# Designing a minibinder for a bacterial cytidine deaminase

Target, a bacterial cytidine deaminase: MDIKKDNAMYMEIALLTSKRSYAKRLKVGCVIVKNHSIISFGWNGMPTGYDNCCEDEVDGKLITKPEVQHAELNAIAKLAQNGYSSEGAKIFITHSPCLHCSLLIQKCGIKEVYYHTTYRSSDGLEFLKKSGIKVEQL

Starting binder: NDDDDEDDARDPFNQLFLLVLNEVRQFNAREENLDDAEELVELLKTVVEYQSMREDVSSRRIRRQERNIREVEREIRRLRRRQ

Folding the sequences together gives this model.
Amino acid sequence: MDIKKDNAMYMEIALLTSKRSYAKRLKVGCVIVKNHSIISFGWNGMPTGYDNCCEDEVDGKLITKPEVQHAELNAIAKLAQNGYSSEGAKIFITHSPCLHCSLLIQKCGIKEVYYHTTYRSSDGLEFLKKSGIKVEQL
Amino acid sequence: NDDDDEDDARDPFNQLFLLVLNEVRQFNAREENLDDAEELVELLKTVVEYQSMREDVSSRRIRRQERNIREVEREIRRLRRRQ
Repeated sequence: MDIKKDNAMYMEIALLTSKRSYAKRLKVGCVIVKNHSIISFGWNGMPTGYDNCCEDEVDGKLITKPEVQHAELNAIAKLAQNGYSSEGAKIFITHSPCLHCSLLIQKCGIKEVYYHTTYRSSDGLEFLKKSGIKVEQL
Repeated sequence: NDDDDEDDARDPFNQLFLLVLNEVRQFNAREENLDDAEELVELLKTVVEYQSMREDVSSRRIRRQERNIREVEREIRRLRRRQ
């Protein structure tokens, strides 16, 4: 099967998962793929057991609550619960990862990072590239 | 038939459906996180909707997935009534 066609479909699925996010400022979706199979997914949101509202309103501005979990964290944490290894995996993220998520991605043994939309700083992408991880915008 | 089953197994949308469905079933079996389970059911419905627009996805797969959604929704309703 065409690798580029498969990767486009995985990104489409990451975009689909982002629609479940309750975040008003930015909806992020994520899937993790290994051996031609989706092994995890996630979107940004509040922890289990919390109210789903991701923002506080301060002086008419929406401020993201500190408890909001990134899509990448949720997808990776799900693997820890399922016992699946992300070593050698691909990750598809609707938005470019921040530095903190990029550090986590590298530590989990993920080898390829695909993102759709550039978001905020490029620090995460730069770290991933310096680490020898393949980074590609789809 | 066997060809449809192999095509289903390789389709990323079907892979996501099965992964999410399994998670909902786990929440229902543990009787935990029913709000999260309901959110995952909405994801299942969206996955079915996307697949139903594709000509290469069989009606048999769609009907099976719809039955699975109804099954888990019914179970969630039963669990909530026990509250």

All structures and effects described here come from computational prediction, not measurement, and real binding may differ.

## Around the target's Phe41

Problem: What's the binding verdict on Leu16→Trp in the binder's helix 2?

Solution: Unfavorable, with much weaker binding predicted. The binder's Leu16 rests against the target's Ile13 and Phe41. Tryptophan also reaches the target's Leu16 and Thr17, but the binder's Thr46 and Val47 lose their packing. The bulky ring probably crowds the neighboring helix.

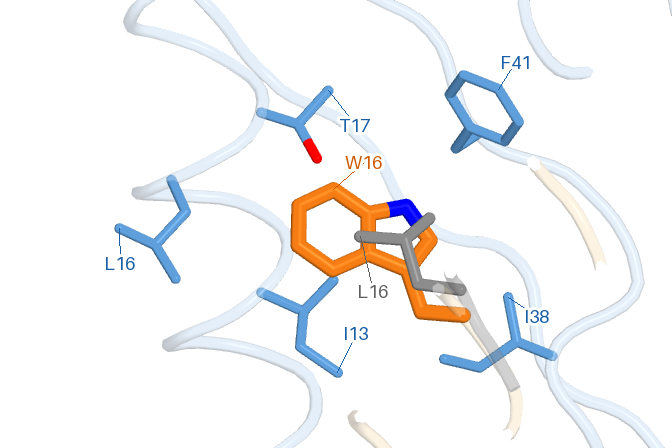
Leu16→Trp near the target's Ile13, Leu16, Thr17 and Phe41, with the old side chain gray, the new one orange and target residues blue. Dashes in these pictures mark polar contacts in a single prediction; the text counts only contacts that most of the models share.

Problem: Gain, loss or no change from Glu23→Pro?

Solution: A large predicted loss. Glu23 forms a salt bridge with the target's Lys78, whereas proline makes no lasting contact. Proline also lacks a backbone NH, so it may disturb helix 2 as well as removing the charge.

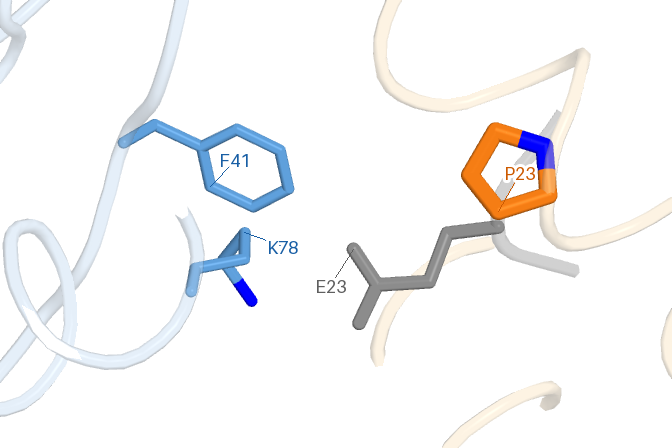
Glu23→Pro beside the target's Phe41 and Lys78.

Problem: Is Val20→Ile + Glu39→Leu a gain or a loss for binding?

Solution: Seemingly a large loss, and the prediction cannot place this candidate reliably. In the parent sequence, Val20 touches the target's Phe41, while Glu39 pairs with the target's Arg20 and hydrogen-bonds to its Tyr22. Leucine can form neither polar bond, a plausible cause, although isoleucine may also contribute.

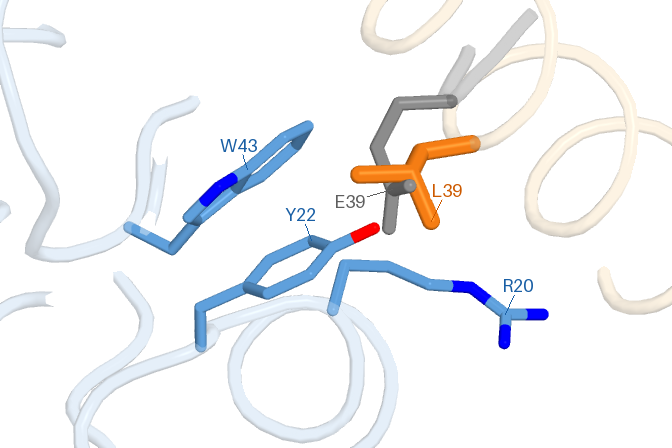
Glu39→Leu with the target's Arg20, Tyr22 and Trp43.

## Along the binder's helices 2 and 3

Problem: What's the verdict on Tyr50→Val?

Solution: Indifferent, with no real change predicted. Tyr50, in helix 3, lies against the target's Leu16 and hydrogen-bonds to its Lys19. Valine only grazes the target's Glu12 and Leu16, suggesting that tyrosine's contacts add little. The parent sequence stays.

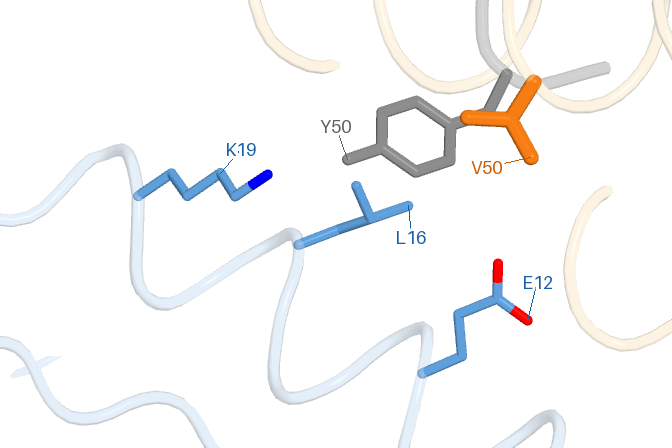
Tyr50→Val near the target's Glu12, Leu16 and Lys19.

Problem: Gain, loss or no change from Glu23→Met?

Solution: A large computed loss. The salt bridge to the target's Lys78 disappears, and the binder shifts, with methionine settling against the target's Arg20. Methionine suits helices well, so the missing negative charge is the likeliest explanation shared with the proline candidate.

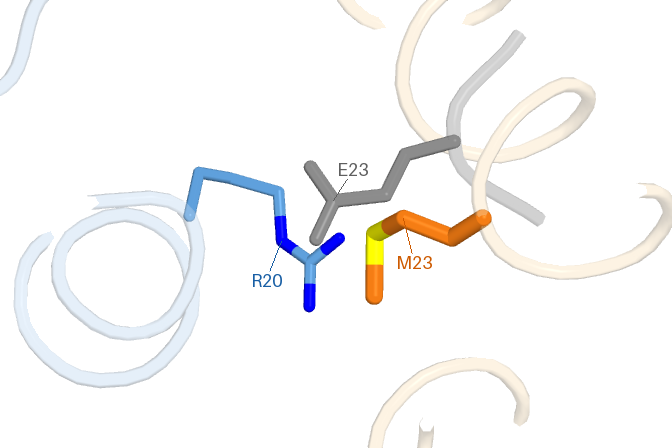
Glu23→Met by the target's Arg20, with the parent binder laid onto the candidate's pose.

Problem: Would you call Pro12→Leu a gain or a loss?

Solution: It looks like a large loss, with no dependable binding arrangement predicted. Pro12, early in helix 2, nestles against the target's Met9 and Tyr10. Its compact ring may both fit there and help start the helix, roles that leucine might fill poorly.

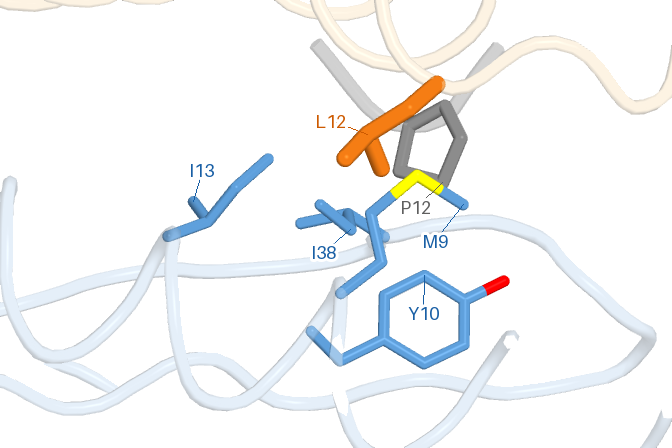
Pro12→Leu among the target's Met9, Tyr10, Ile13 and Ile38.

Problem: What's the binding verdict on Asp36→Tyr?

Solution: Indifferent, with similar binding expected. Asp36, in helix 3, hydrogen-bonds to the target's Thr48. Tyrosine instead leans on the target's Trp43 and hydrogen-bonds to its Lys78. The exchange appears even, and the substitution is not kept.

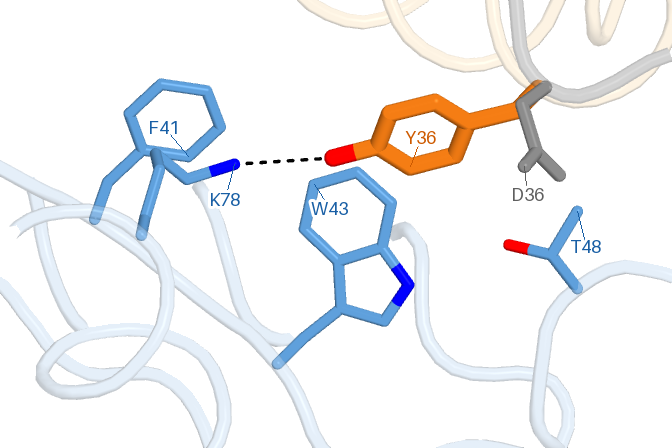
Asp36→Tyr near the target's Trp43, Thr48 and Lys78.

Problem: Gain, loss or no change from Leu16→Val?

Solution: A predicted gain. Valine keeps the contact with the target's Ile13 but gives up Phe41. Meanwhile, the binder's Leu19 reaches the target's Ile39, and its Leu43 reaches the target's Thr17. Those two contacts also appear with Asp36→Tyr, so they cannot be the whole explanation. Given the tryptophan result, a smaller side chain may simply seat better here. This candidate becomes the parent sequence.

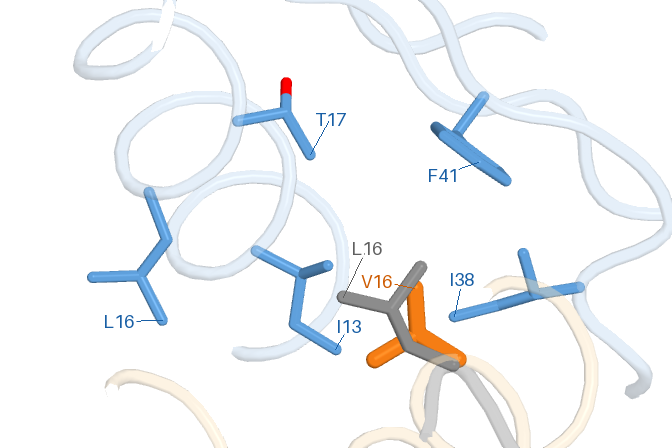
Leu16→Val facing the target's Ile13, Ile38 and Phe41.

## The rim of the interface

Problem: Does Glu42→Lys help or hurt binding?

Solution: Seemingly neither; the prediction is a wash. Glu42, in helix 3, only brushes the target's Arg20. Lysine lies against that arginine, bringing two positive charges close, and the added packing may offset the repulsion. Glu42 stays.

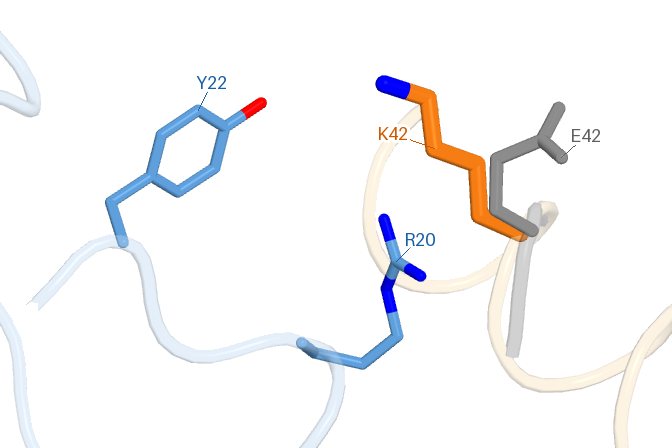
Glu42→Lys beside the target's Arg20 and Tyr22.

Problem: What's the verdict on Arg10→Gln?

Solution: Indifferent, with no real change computed. Neither side chain at this helix 1 position holds a contact with the target, so the charge appears unimportant. The parent sequence stays.

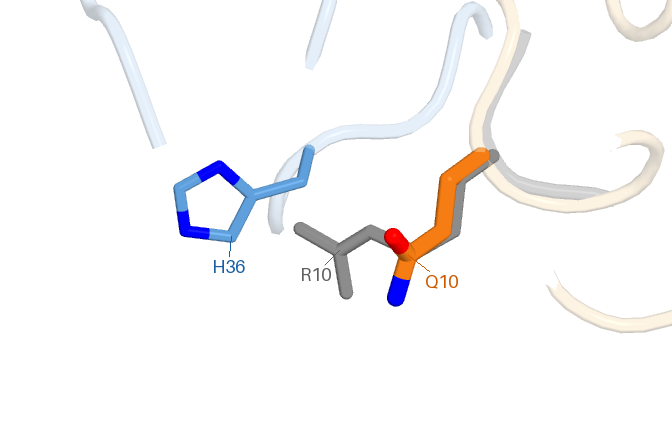
Arg10→Gln with the target's His36.

Problem: Gain, loss or no change from Tyr50→Asn?

Solution: No change is predicted. Asparagine still touches the target's Leu16 but drops the hydrogen bond to its Lys19. As with valine, that bond seems dispensable, though the substitution offers no advantage and is not kept.

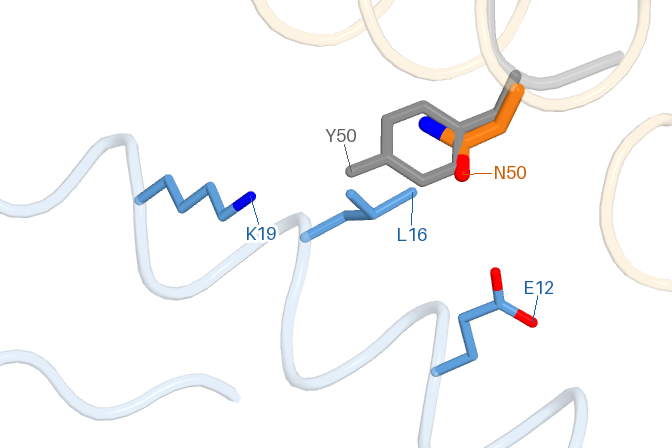
Tyr50→Asn near the target's Glu12, Leu16 and Lys19.

Problem: In your view, is Gln15→Leu + Glu42→Asp a gain or a loss?

Solution: Apparently a large loss, with the candidate's predicted position left uncertain. Gln15, in helix 2, hydrogen-bonds to the backbone of the target's His36 and Ile38 and touches its Ser37. Leucine's side chain cannot make those bonds. Since position 42 has little contact and tolerates lysine, losing Gln15 is the likelier cause, although it is not tested alone.

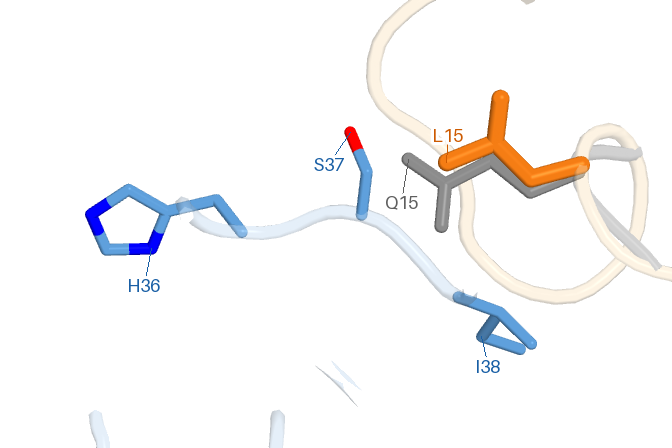
Gln15→Leu at the target's His36, Ser37 and Ile38, with the candidate laid onto the parent's pose.

## Helix 3 and the outskirts

Problem: What's the binding verdict on Leu40→Val + Glu42→Ser?

Solution: Unfavorable, with far weaker binding expected. Leu40 sits against the target's Phe41 and Trp43, whereas the shorter valine scarcely reaches Trp43. Serine, like Glu42, only skims the target's Arg20, and the binder's Asp36 loses its bond to the target's Thr48. Poorer packing on the aromatic rings is a likely cause, but both new residues also favor helices less.

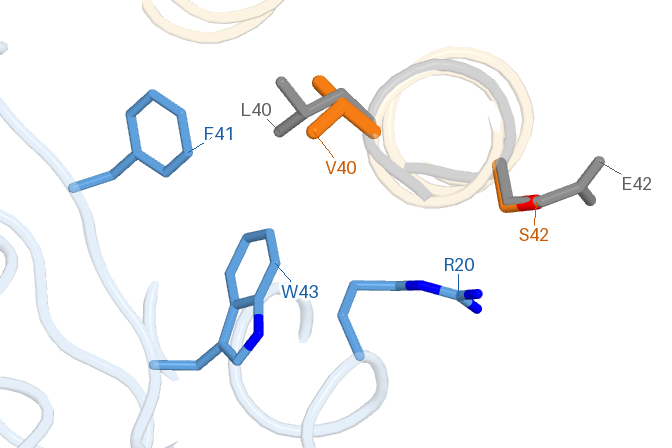
Leu40→Val + Glu42→Ser with the target's Arg20, Phe41 and Trp43.

Problem: Gain, loss or no change from Tyr50→Trp?

Solution: A predicted loss. Tryptophan presses against the target's Glu12 and Leu16 and gives up the bond to its Lys19. Valine and asparagine lose that bond harmlessly, so the broad, rigid ring may be the difficulty, although the contacts do not establish this.

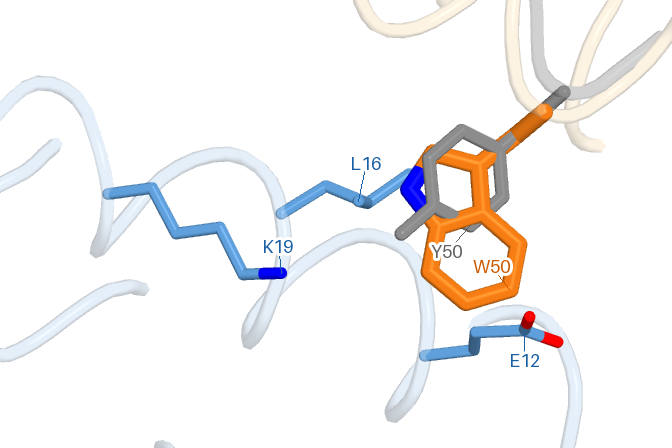
Tyr50→Trp by the target's Glu12, Leu16 and Lys19.

Problem: Would you call Val47→Leu + Tyr50→Arg a gain or a loss?

Solution: Seemingly a gain, as modelled. Val47 has no lasting contact in the parent sequence, and leucine just brushes the target's Leu16. Arginine gives up tyrosine's bond to the target's Lys19, lies along its Glu12 and Leu16, and forms a salt bridge with Glu12. A flexible chain with a positive tip suits this mixed greasy and acidic patch, though neither substitution is tested alone. Both enter the parent sequence.

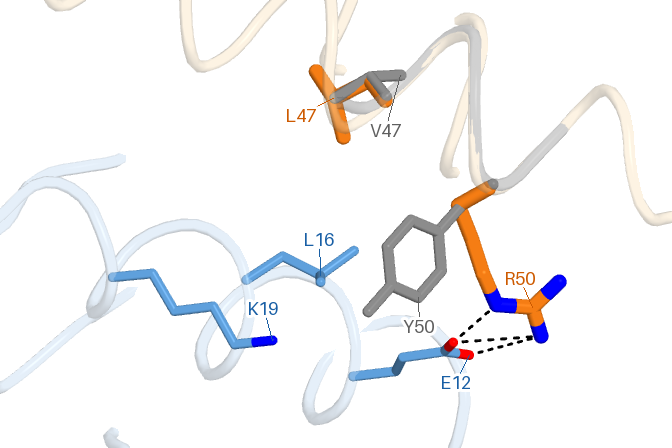
Val47→Leu + Tyr50→Arg with the target's Glu12, Leu16 and Lys19.

Problem: What's the verdict on Asn33→Asp + Glu39→Asp?

Solution: Unfavorable, with much weaker binding computed. Asn33, in a loop, rests on the target's Thr48, which aspartate hardly touches. Asp39 keeps the hydrogen bond to the target's Tyr22 and adds contact with Trp43, but loses the salt bridge to Arg20. Farther away, the binder's Phe13 lets go of the target's Met9 and Glu12. Aspartate may be too short at position 39 despite its charge, though the two substitutions cannot be separated.

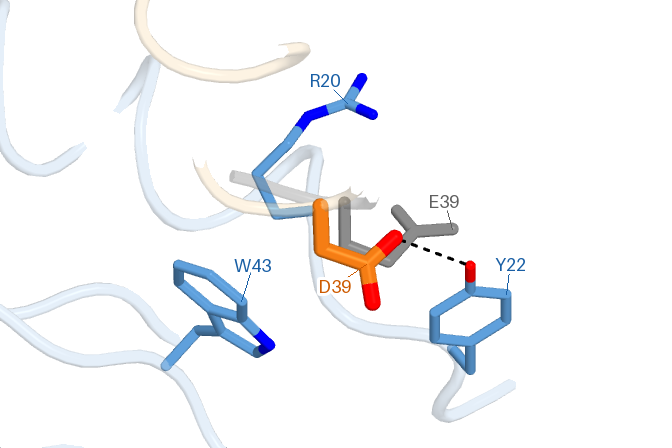
Glu39→Asp near the target's Arg20, Tyr22 and Trp43.

Problem: Gain, loss or no change from Asn28→Ile + Arg77→Glu?

Solution: No change is expected. These positions, in helices 2 and 4, make no sustained contact with the target before or after, which probably explains their tolerance. Neither substitution is kept.

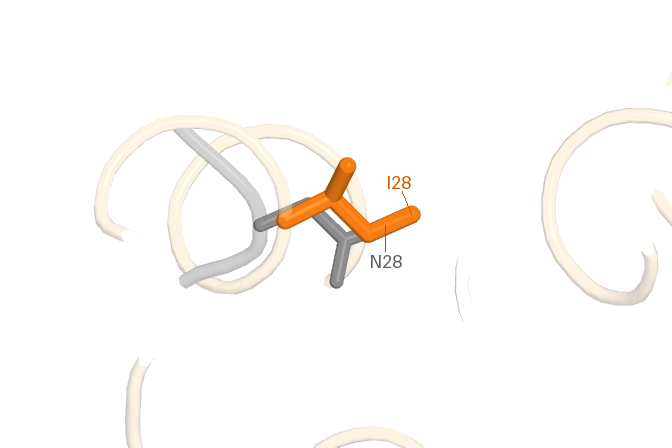
Asn28→Ile, with no target residue close enough to draw.

Problem: Is Asp2→Ser a gain or a loss for binding?

Solution: Seemingly neither, according to the prediction. Neither aspartate nor serine engages the target from this spot in helix 1, and the parent sequence stays.

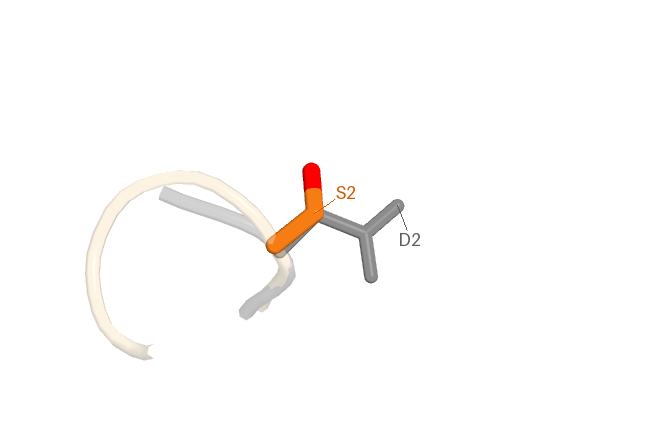
Asp2→Ser, with no target residue near enough to show.

## The interface as a whole

The best design carries Leu16→Val + Val47→Leu + Tyr50→Arg. It is predicted to bind better than the starting binder, with a confidently modelled interface.

Final binder: NDDDDEDDARDPFNQVFLLVLNEVRQFNAREENLDDAEELVELLKTLVERQSMREDVSSRRIRRQERNIREVEREIRRLRRRQ

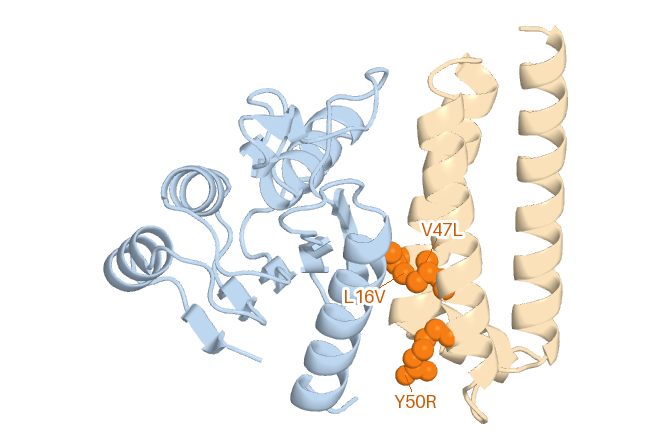
The final complex, with the target pale blue, the binder pale orange and the side chains that differ from the start as orange spheres.

The predictions favor a closely fitted hydrophobic center. On helix 2, the binder's Pro12 and Phe13 cover the target's helix around Met9, a small Val16 meets its Ile13 and Ile38, and Leu19 and Val20 meet its Phe41. On helix 3, leucines at positions 40 and 43 also meet Phe41, with Leu40 reaching Trp43.

Around this center, they favor polar side chains with the right charge and reach: Glu23 for the target's Lys78 and, on evidence from paired substitutions, Gln15 for its exposed backbone, Glu39 for its Arg20 and Tyr22, and Arg50, alongside Leu47, for its Glu12 and Leu16. Binder positions 2, 10, 28, 36, 42 and 77 each tolerate a change without benefit.

The predictions argue against tryptophan at binder positions 16 and 50, leucine in place of Pro12, and removing the charge at 23. Less directly, they warn against greasy replacements at 15 or 39 and shorter side chains at 39 or 40.